# A nanobody against bacterial MsrB, edit by edit

The nanobody covered a patch of the bacterial peptide methionine sulfoxide reductase MsrB made up of helices and loops near the N-terminus, a cysteine-rich turn and a strand near the C-terminus.

Target sequence: MDKLQKTLEEWKQMLDPEQYNVCRLKGTERPFSGKYDKVKTDGIYHCICCDEPLFDSTTKFDSGCGWPSFYAPLENSAVIEVRDMSHGMIRTEVVCAKCDAHLGHVFPDGPPPTGLRYCINSVCLDLVPRS

Starting nanobody: EVQLVESGGGLVQPGGSLRLSCAASGFSLSLLLWIGWVRRAPGKGEELVARIRPYSGRTSYADSVKGRFTISADISKNTAYLQMNSLRVEDTAVYYCARLRPGYYDGSGGPYYWGQGTLVTVSS

Predicted complex (target, then binder):
């Protein structure tokens, strides 16, 4: 997959400040504050930065953690999982495979069939309703 | 200096067609999440007619123009277009090209930049 590359200054010009802080600088939106935490609209969640499809709403579930949660990406190749040992924690970071946008983290405490919980910042997503 | 310059307006009969252009200078269209067209008719407020993500090509349209208008962007020419077909008298308005606030369907932001507008008059 060919990566979309832009400089941080280009991303800063393109994105709103919160989108830039979270998606490019690895910030985190506040729990329960995100647009998509409780949304149940049927559709595909795209990367806000590059518009690549990332998650299907059919894999979305209510984890109670305060961020939209999915048990799988749309396809395994849609995201890249990167070990994150920062801030005294061991977590697995999830990034957009196309543009390296920081999306959130994945945890092994999710429901069947995968047992995974992709905990994703709403500000990094753009929901495209199926209809 | 950041500029959006519209062109292509004019007088046209009902059922006719026009193509509006929006030339951007001082920045690349590829750096916008959304560019779009907003219109103002006499006695009416602003209506977002169409918008496009220039990089991906994904579009959305107001219900009043779906099937008749097509928005496009040509990154190599740094220009966005609005093809208006099957024009009606109610399409008469000043059409403005605008950089739009990011976000999906939430209505929370207006345009960041406006051009001077181009008048479209649909009349027999």
């Amino acid at each position: 997959m060919d990566k979309l590359q832009k400089t941080l200054e280009e991303w800063k010009q393109m994105l709103d400040p919160e989108q830039y802080n979270v998606c490019r600088l690895k910030g985190t939106e506040r729990p329960f504050s995100g647009k998509y935490d409780k949304v149940k609209t049927d559709g595909i969640y795209h990367c806000i930065c590059c518009d690549e499809p990332l998650f299907d709403s059919t894999t979305k579930f209510d984890s109670g953690c305060g961020w939209p949660s999915f048990y799988a990406p749309l396809e395994n190749s849609a995201v890249i999982e990167v070990r994150d040992m920062s801030h005294g924690m061991i977590r697995t970071e999830v990034v957009c495979a196309k543009c390296d946008a920081h999306l959130g983290h994945v945890f092994p405490d999710g429901p069947p069939p995968t047992g995974l919980r992709y905990c994703i910042n709403s500000v990094c997503l753009d929901l495209v309703p199926r209809s | 200096e950041v500029q959006l310059v519209e062109s292509g307006g004019g007088l046209v009969q009902p059922g006719g067609s026009l193509r509006l252009s929006c030339a951007a200078s001082g920045f690349s269209l590829s750096l916008l999440l959304w560019i779009g067209w907003v219109r103002r008719a006499p006695g009416k407020g602003e209506e977002l007619v169409a918008r496009i993500r220039p990089y991906s090509g994904r579009t959305s349209y107001a219900d009043s123009v779906k099937g008749r208008f097509t928005i496009s962007a040509d990154i190599s020419k740094n220009t966005a277009y609005l093809q208006m077909n099957s024009l009606r008298v109610e399409d008469t308005a000043v059409y403005y090209c605008a950089r739009l606030r990011p976000g999906y369907y939430d209505g929370s932001g207006g345009p960041y930049y406006w051009g001077q507008g181009t008048l479209v008059t649909v009349s027999s």

Numbering runs sequentially along each chain and follows no antibody scheme. All structures and binding outcomes here were computed, and none was measured.

At the start, the binder's CDR1 lay along target Lys6, Glu10 and Met14, CDR2 faced target Asp51 and Asp126, and CDR3 reached target Gln13, Asp16 and Gln19. Each step edited the parent, meaning the best nanobody so far.

## 1. Proline 102 to histidine

Changing proline 102 to histidine yielded a tighter predicted binder, which became the parent. The CDR3 proline had rested against target Asp16 and Gln19, whereas histidine lay against target Ile48 and Asp126. Binder Arg53 also gained a hydrogen bond to the backbone of target Cys49. The polar ring plausibly suited a spot where a hydrophobic side chain adjoins an acid.

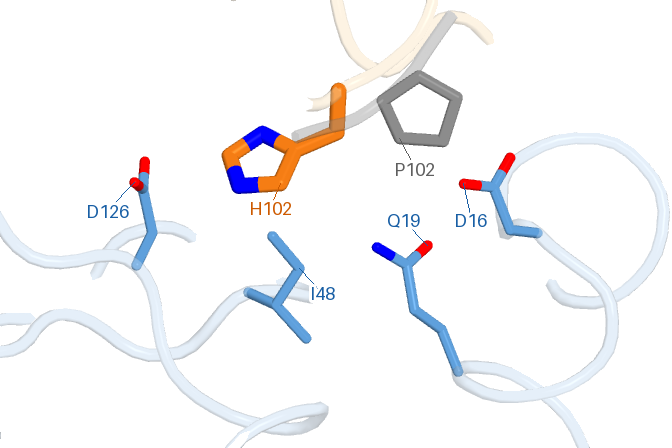
Proline 102 to histidine, with the old side chain gray, the new one orange, and target Asp16, Gln19, Ile48 and Asp126 blue. Dashes in these pictures mark polar contacts in a single prediction; a bond that most other predictions lack is treated as absent in the text.

## 2. Arginine 53 to lysine

Arginine 53 to lysine was strongly unfavorable for predicted binding and was dropped. This CDR2 arginine had formed a salt bridge with target Asp51 and hydrogen bonds to the backbone of target Ile48 and Cys49. With lysine, the nanobody could not be placed reliably, suggesting that charge alone could not replace the broad, hydrogen-bonding guanidinium group.

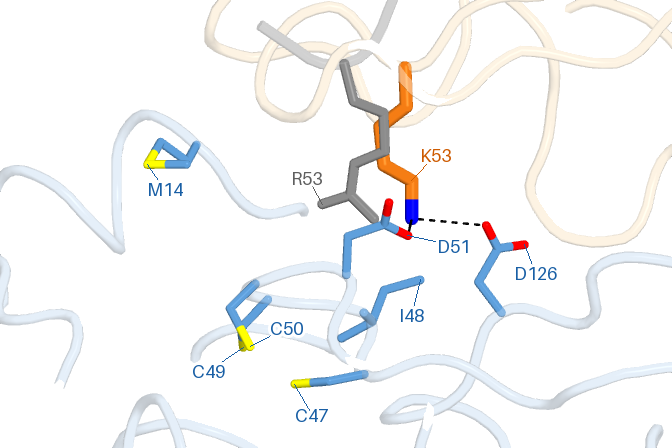
Arginine 53 to lysine, beside target Ile48, Cys49 and Asp51.

## 3. Arginine 58 to lysine

Swapped into the parent, arginine 58 to lysine severely impaired modelled binding, so arginine stayed. Also in CDR2, it had bridged target Asp51 and Asp126 while leaning on target Val128. The variant had no dependable pose, perhaps because lysine's compact amine fitted poorly between the carboxylates.

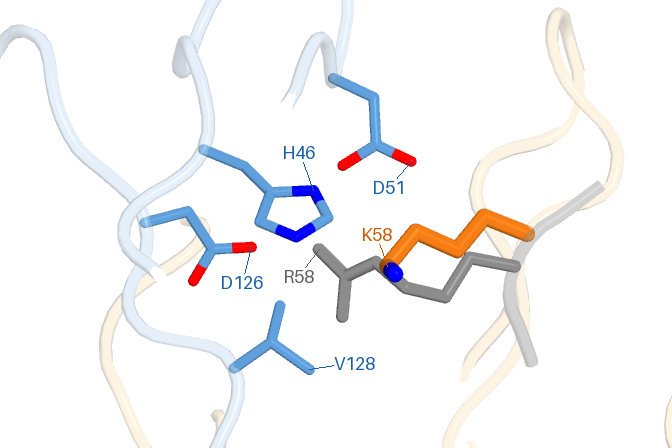
Arginine 58 to lysine, with target His46, Asp51, Asp126 and Val128.

## 4. Phenylalanine 27 to aspartate

For predicted binding, phenylalanine 27 to aspartate was beneficial, and it was carried forward. The CDR1 phenylalanine had made no lasting contact, and aspartate only grazed target Gln13. So faint a contact does not explain the gain.

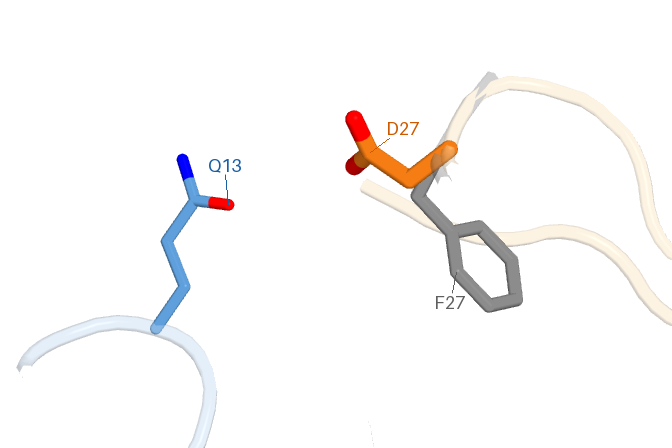
Phenylalanine 27 to aspartate, near target Gln13.

## 5. Arginine 53 to phenylalanine

Arginine 53 to phenylalanine yielded a far looser predicted binder, and the parent stood. No convincing complex emerged. A phenyl ring can neither pair with target Asp51 nor donate hydrogen bonds to the backbone of target Ile48 and Cys49, which probably accounted for part of the loss.

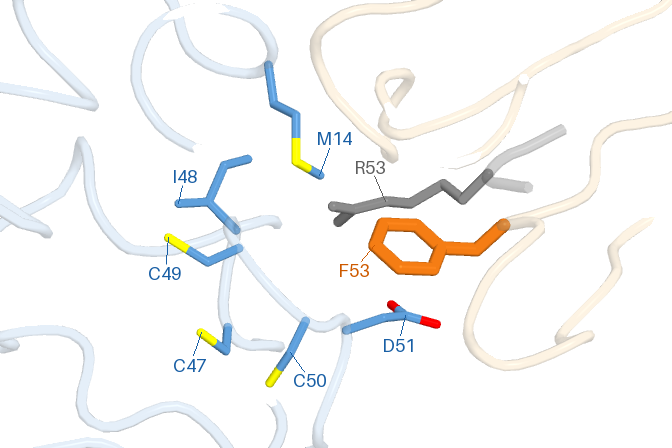
Arginine 53 to phenylalanine, with target Met14 and Cys47 through Asp51.

## 6. Serine 56 to aspartate and arginine 58 to lysine

Serine 56 to aspartate with arginine 58 to lysine was highly unfavorable for computed binding, and neither was kept. The CDR2 serine had hydrogen-bonded to target Asp51, which an aspartate might repel. The pose became uncertain, but the lysine edit had already done that alone, so the aspartate's share is unknown.

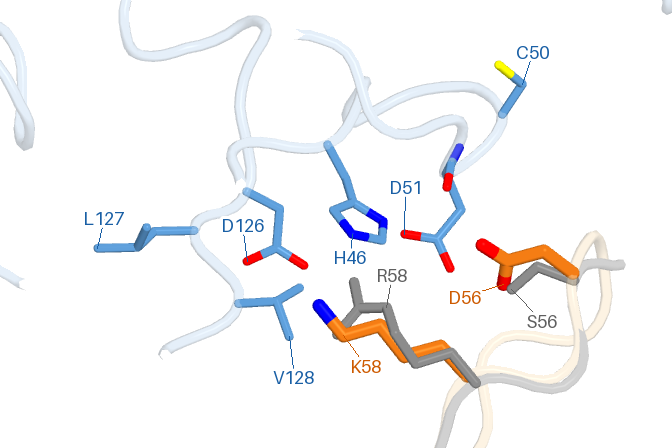
Serine 56 to aspartate and arginine 58 to lysine, laid onto the parent's pose beside target Asp51, Asp126 and Val128.

## 7. Histidine 102 to proline

Reverting histidine 102 to proline sharply impaired predicted binding, so histidine remained. Proline still touched target Ile48 but no longer reached target Asp126. Binder Leu33 picked up target Ile48, while binder Ser30 lost its backbone hydrogen bond to target Lys6. As in step 1, the comparison favored histidine.

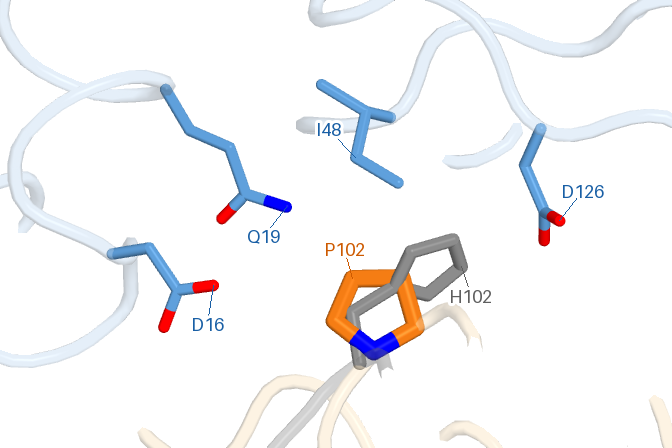
Histidine 102 to proline, among target Asp16, Gln19, Ile48 and Asp126.

## 8. Serine 30 to asparagine and leucine 32 to tyrosine

For modelled binding, serine 30 to asparagine with leucine 32 to tyrosine was beneficial, and both CDR1 edits entered the parent. Asparagine merely brushed target Lys6, giving up serine's backbone hydrogen bond, and tyrosine skimmed target Met14 as leucine had. Binder His102 gained a backbone hydrogen bond to target Asp16, so the benefit may have been indirect. This step could not credit either edit separately.

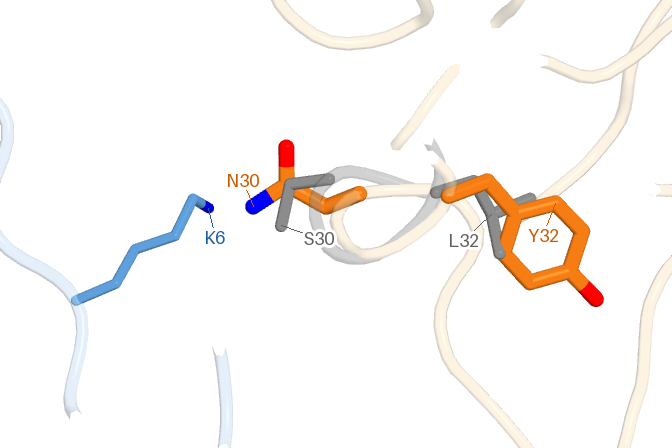
Serine 30 to asparagine and leucine 32 to tyrosine, with target Lys6.

## 9. Histidine 102 to tyrosine

Histidine 102 to tyrosine yielded a looser predicted binder and was set aside. Tyrosine preserved the backbone hydrogen bond to target Asp16 and the packing against target Ile48 and Asp126, and it added hydrogen bonds to target Tyr36 and Asp126. These richer contacts leave the decline unexplained.

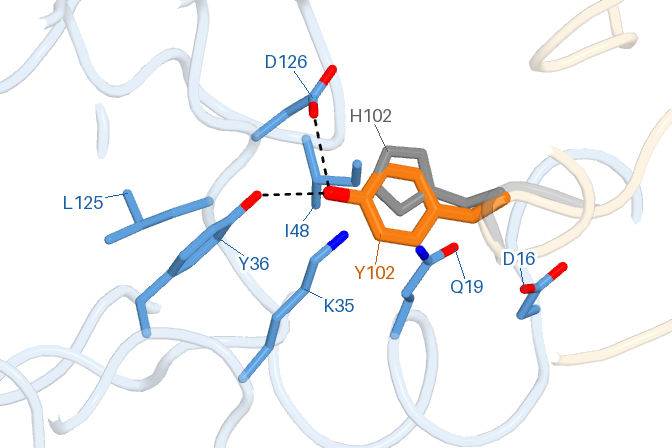
Histidine 102 to tyrosine, with target Asp16, Tyr36, Ile48 and Asp126.

## 10. Arginine 58 to isoleucine and aspartate 106 to leucine

Arginine 58 to isoleucine with aspartate 106 to leucine was very unfavorable for predicted binding, and both were discarded. The arginine had paired with target Asp51 and Asp126, and the CDR3 aspartate with target Lys35. Hydrocarbon side chains cannot form those salt bridges, and either loss might explain why no reliable pose remained.

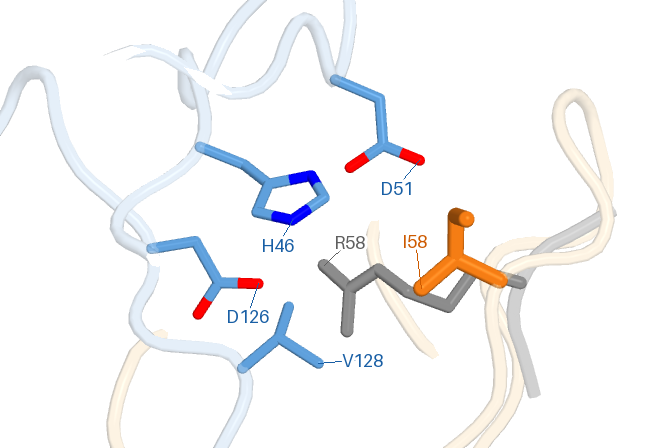
Arginine 58 to isoleucine, near target Asp51, Asp126 and Val128.

## 11. Leucine 31 to tyrosine and arginine 58 to tyrosine

Introduced together, leucine 31 to tyrosine and arginine 58 to tyrosine greatly impaired computed binding, leaving the parent unchanged. The CDR1 leucine had nestled against target Glu10 and Gln13, and the variant's placement was too uncertain to read. Losing the arginine's salt bridges probably contributed, though either new ring could also have fitted badly.

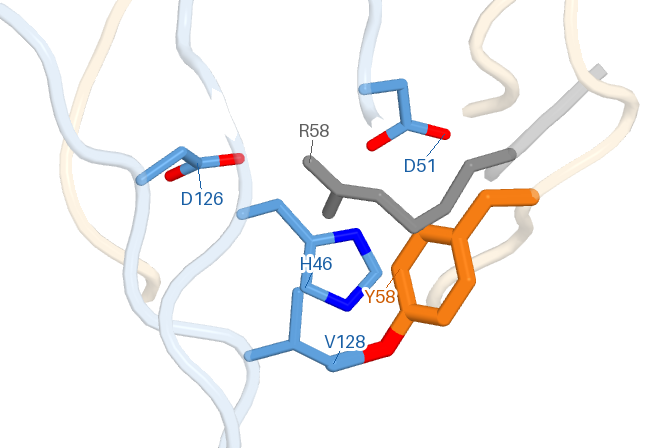
Arginine 58 to tyrosine, beside target His46, Asp51, Asp126 and Val128.

## 12. Arginine 58 to glycine

For predicted binding, arginine 58 to glycine was harmful, and it was not kept. Glycine hardly reached target Asp51 and lost target Asp126 and Val128. Binder Arg53 gained a salt bridge to target Asp126 while releasing the backbone of target Cys49. That partial compensation may be why glycine cost less than lysine had in an earlier parent.

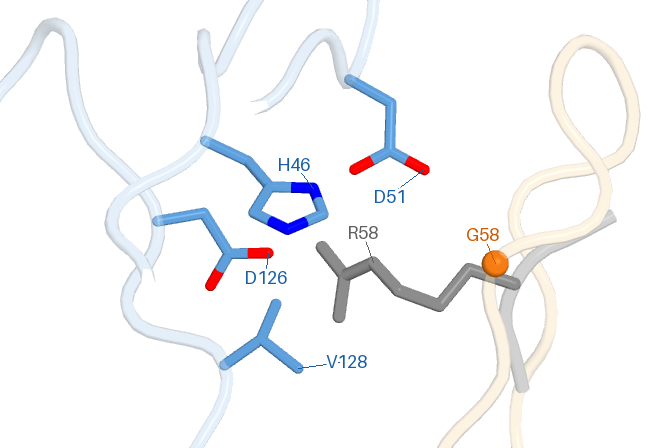
Arginine 58 to glycine, with target Asp51, Asp126 and Val128.

## 13. Asparagine 30 to serine

Asparagine 30 to serine yielded a binder predicted to be about equivalent to the parent, which kept its asparagine. The backbone hydrogen bond to target Lys6 returned without evident benefit. Since binder Tyr32 was still present, it was the likelier source of the gain in step 8.

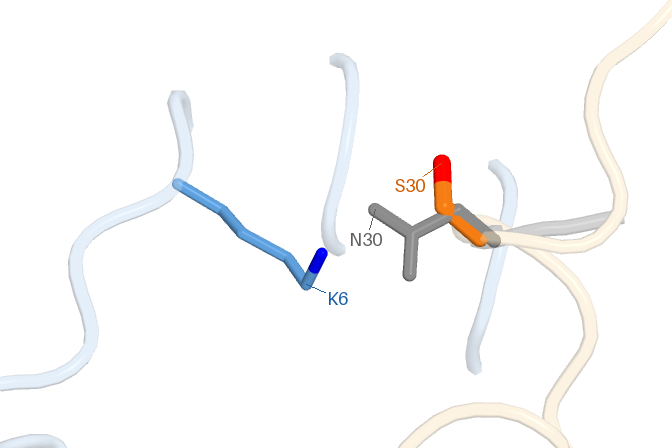
Asparagine 30 to serine, next to target Lys6.

## 14. Arginine 53 to methionine

Arginine 53 to methionine was unfavorable for modelled binding and was dropped. Methionine still lay against target Asp51, but without the salt bridge or the hydrogen bonds to the backbone of target Ile48 and Cys49. The penalty was milder than with lysine or phenylalanine, although those were tried in different parents.

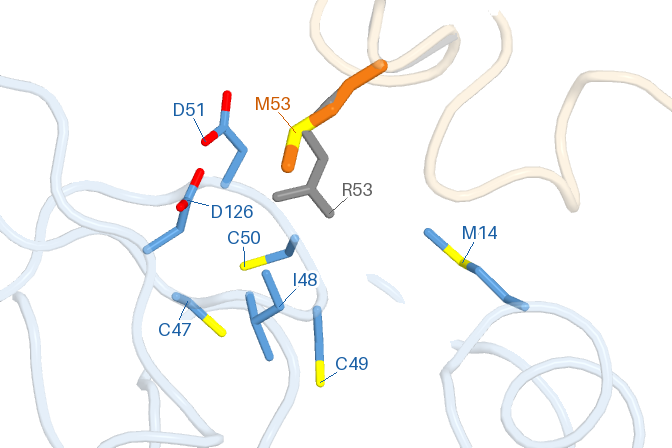
Arginine 53 to methionine, with target Ile48, Cys49, Asp51 and Asp126.

## 15. Leucine 33 to valine and arginine 53 to valine

Swapped into the parent, leucine 33 to valine and arginine 53 to valine severely impaired predicted binding, and neither was retained. The nanobody shifted, its Val33 in CDR1 touching target Met14 and now Cys50, and its Val53 keeping only packing against target Asp51. Binder Leu31 traded target Glu10 for a backbone hydrogen bond to target Lys6, and binder Tyr55 traded target Leu4 for one to the backbone of target Cys50. Binder Ser56 lost its hydrogen bond to target Asp51, and binder Asp27 approached the like-charged target Glu10. Losing the arginine plausibly loosened the anchorage, but the edits were not tested separately.

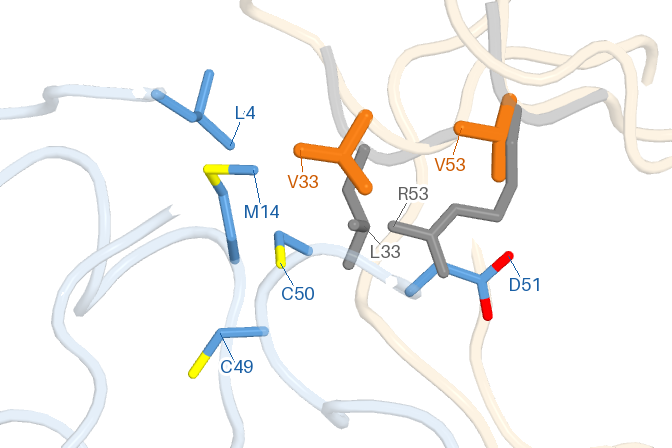
Leucine 33 to valine and arginine 53 to valine, with the parent laid onto the new pose near target Leu4, Met14, Cys50 and Asp51.

## The best design and what the target wants

The best design came from step 8: EVQLVESGGGLVQPGGSLRLSCAASGDSLNLYLWIGWVRRAPGKGEELVARIRPYSGRTSYADSVKGRFTISADISKNTAYLQMNSLRVEDTAVYYCARLRHGYYDGSGGPYYWGQGTLVTVSS

It carried phenylalanine 27 to aspartate, serine 30 to asparagine, leucine 32 to tyrosine and proline 102 to histidine. Its predicted binding was far better than at the start, though the interface was modelled with only moderate confidence.

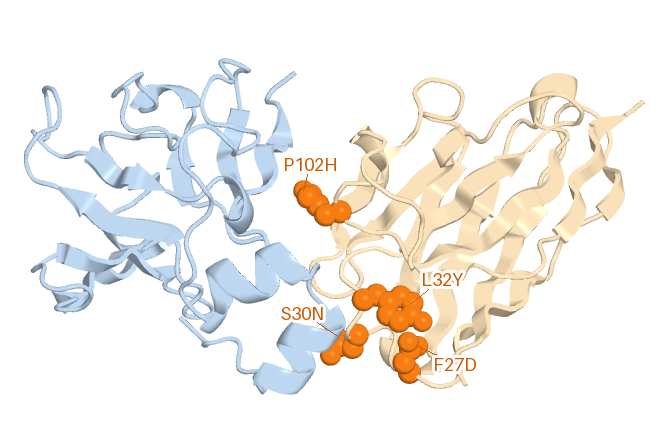
The final complex, with the target pale blue, the binder pale orange and side chains that differ from the start as orange spheres.

Above all, the predictions favor arginines at binder positions 53 and 58, facing target Asp51, Asp126 and the backbone of target Ile48 and Cys49. At binder position 102 they prefer histidine to proline or tyrosine. In CDR1 they favor Asp27 and probably Tyr32, for reasons the contacts leave unclear, and accept serine or asparagine at position 30.

The modelled interface also draws on packing from binder Leu31, Leu33 and Tyr55, hydrogen bonds from binder Ser56, Arg99 and Tyr112, and a salt bridge from binder Asp106, although none was edited alone. The clearest thing to avoid is replacing either of those CDR2 arginines, even with lysine, since this surface appears to need the guanidinium's shape and hydrogen bonds as well as its charge.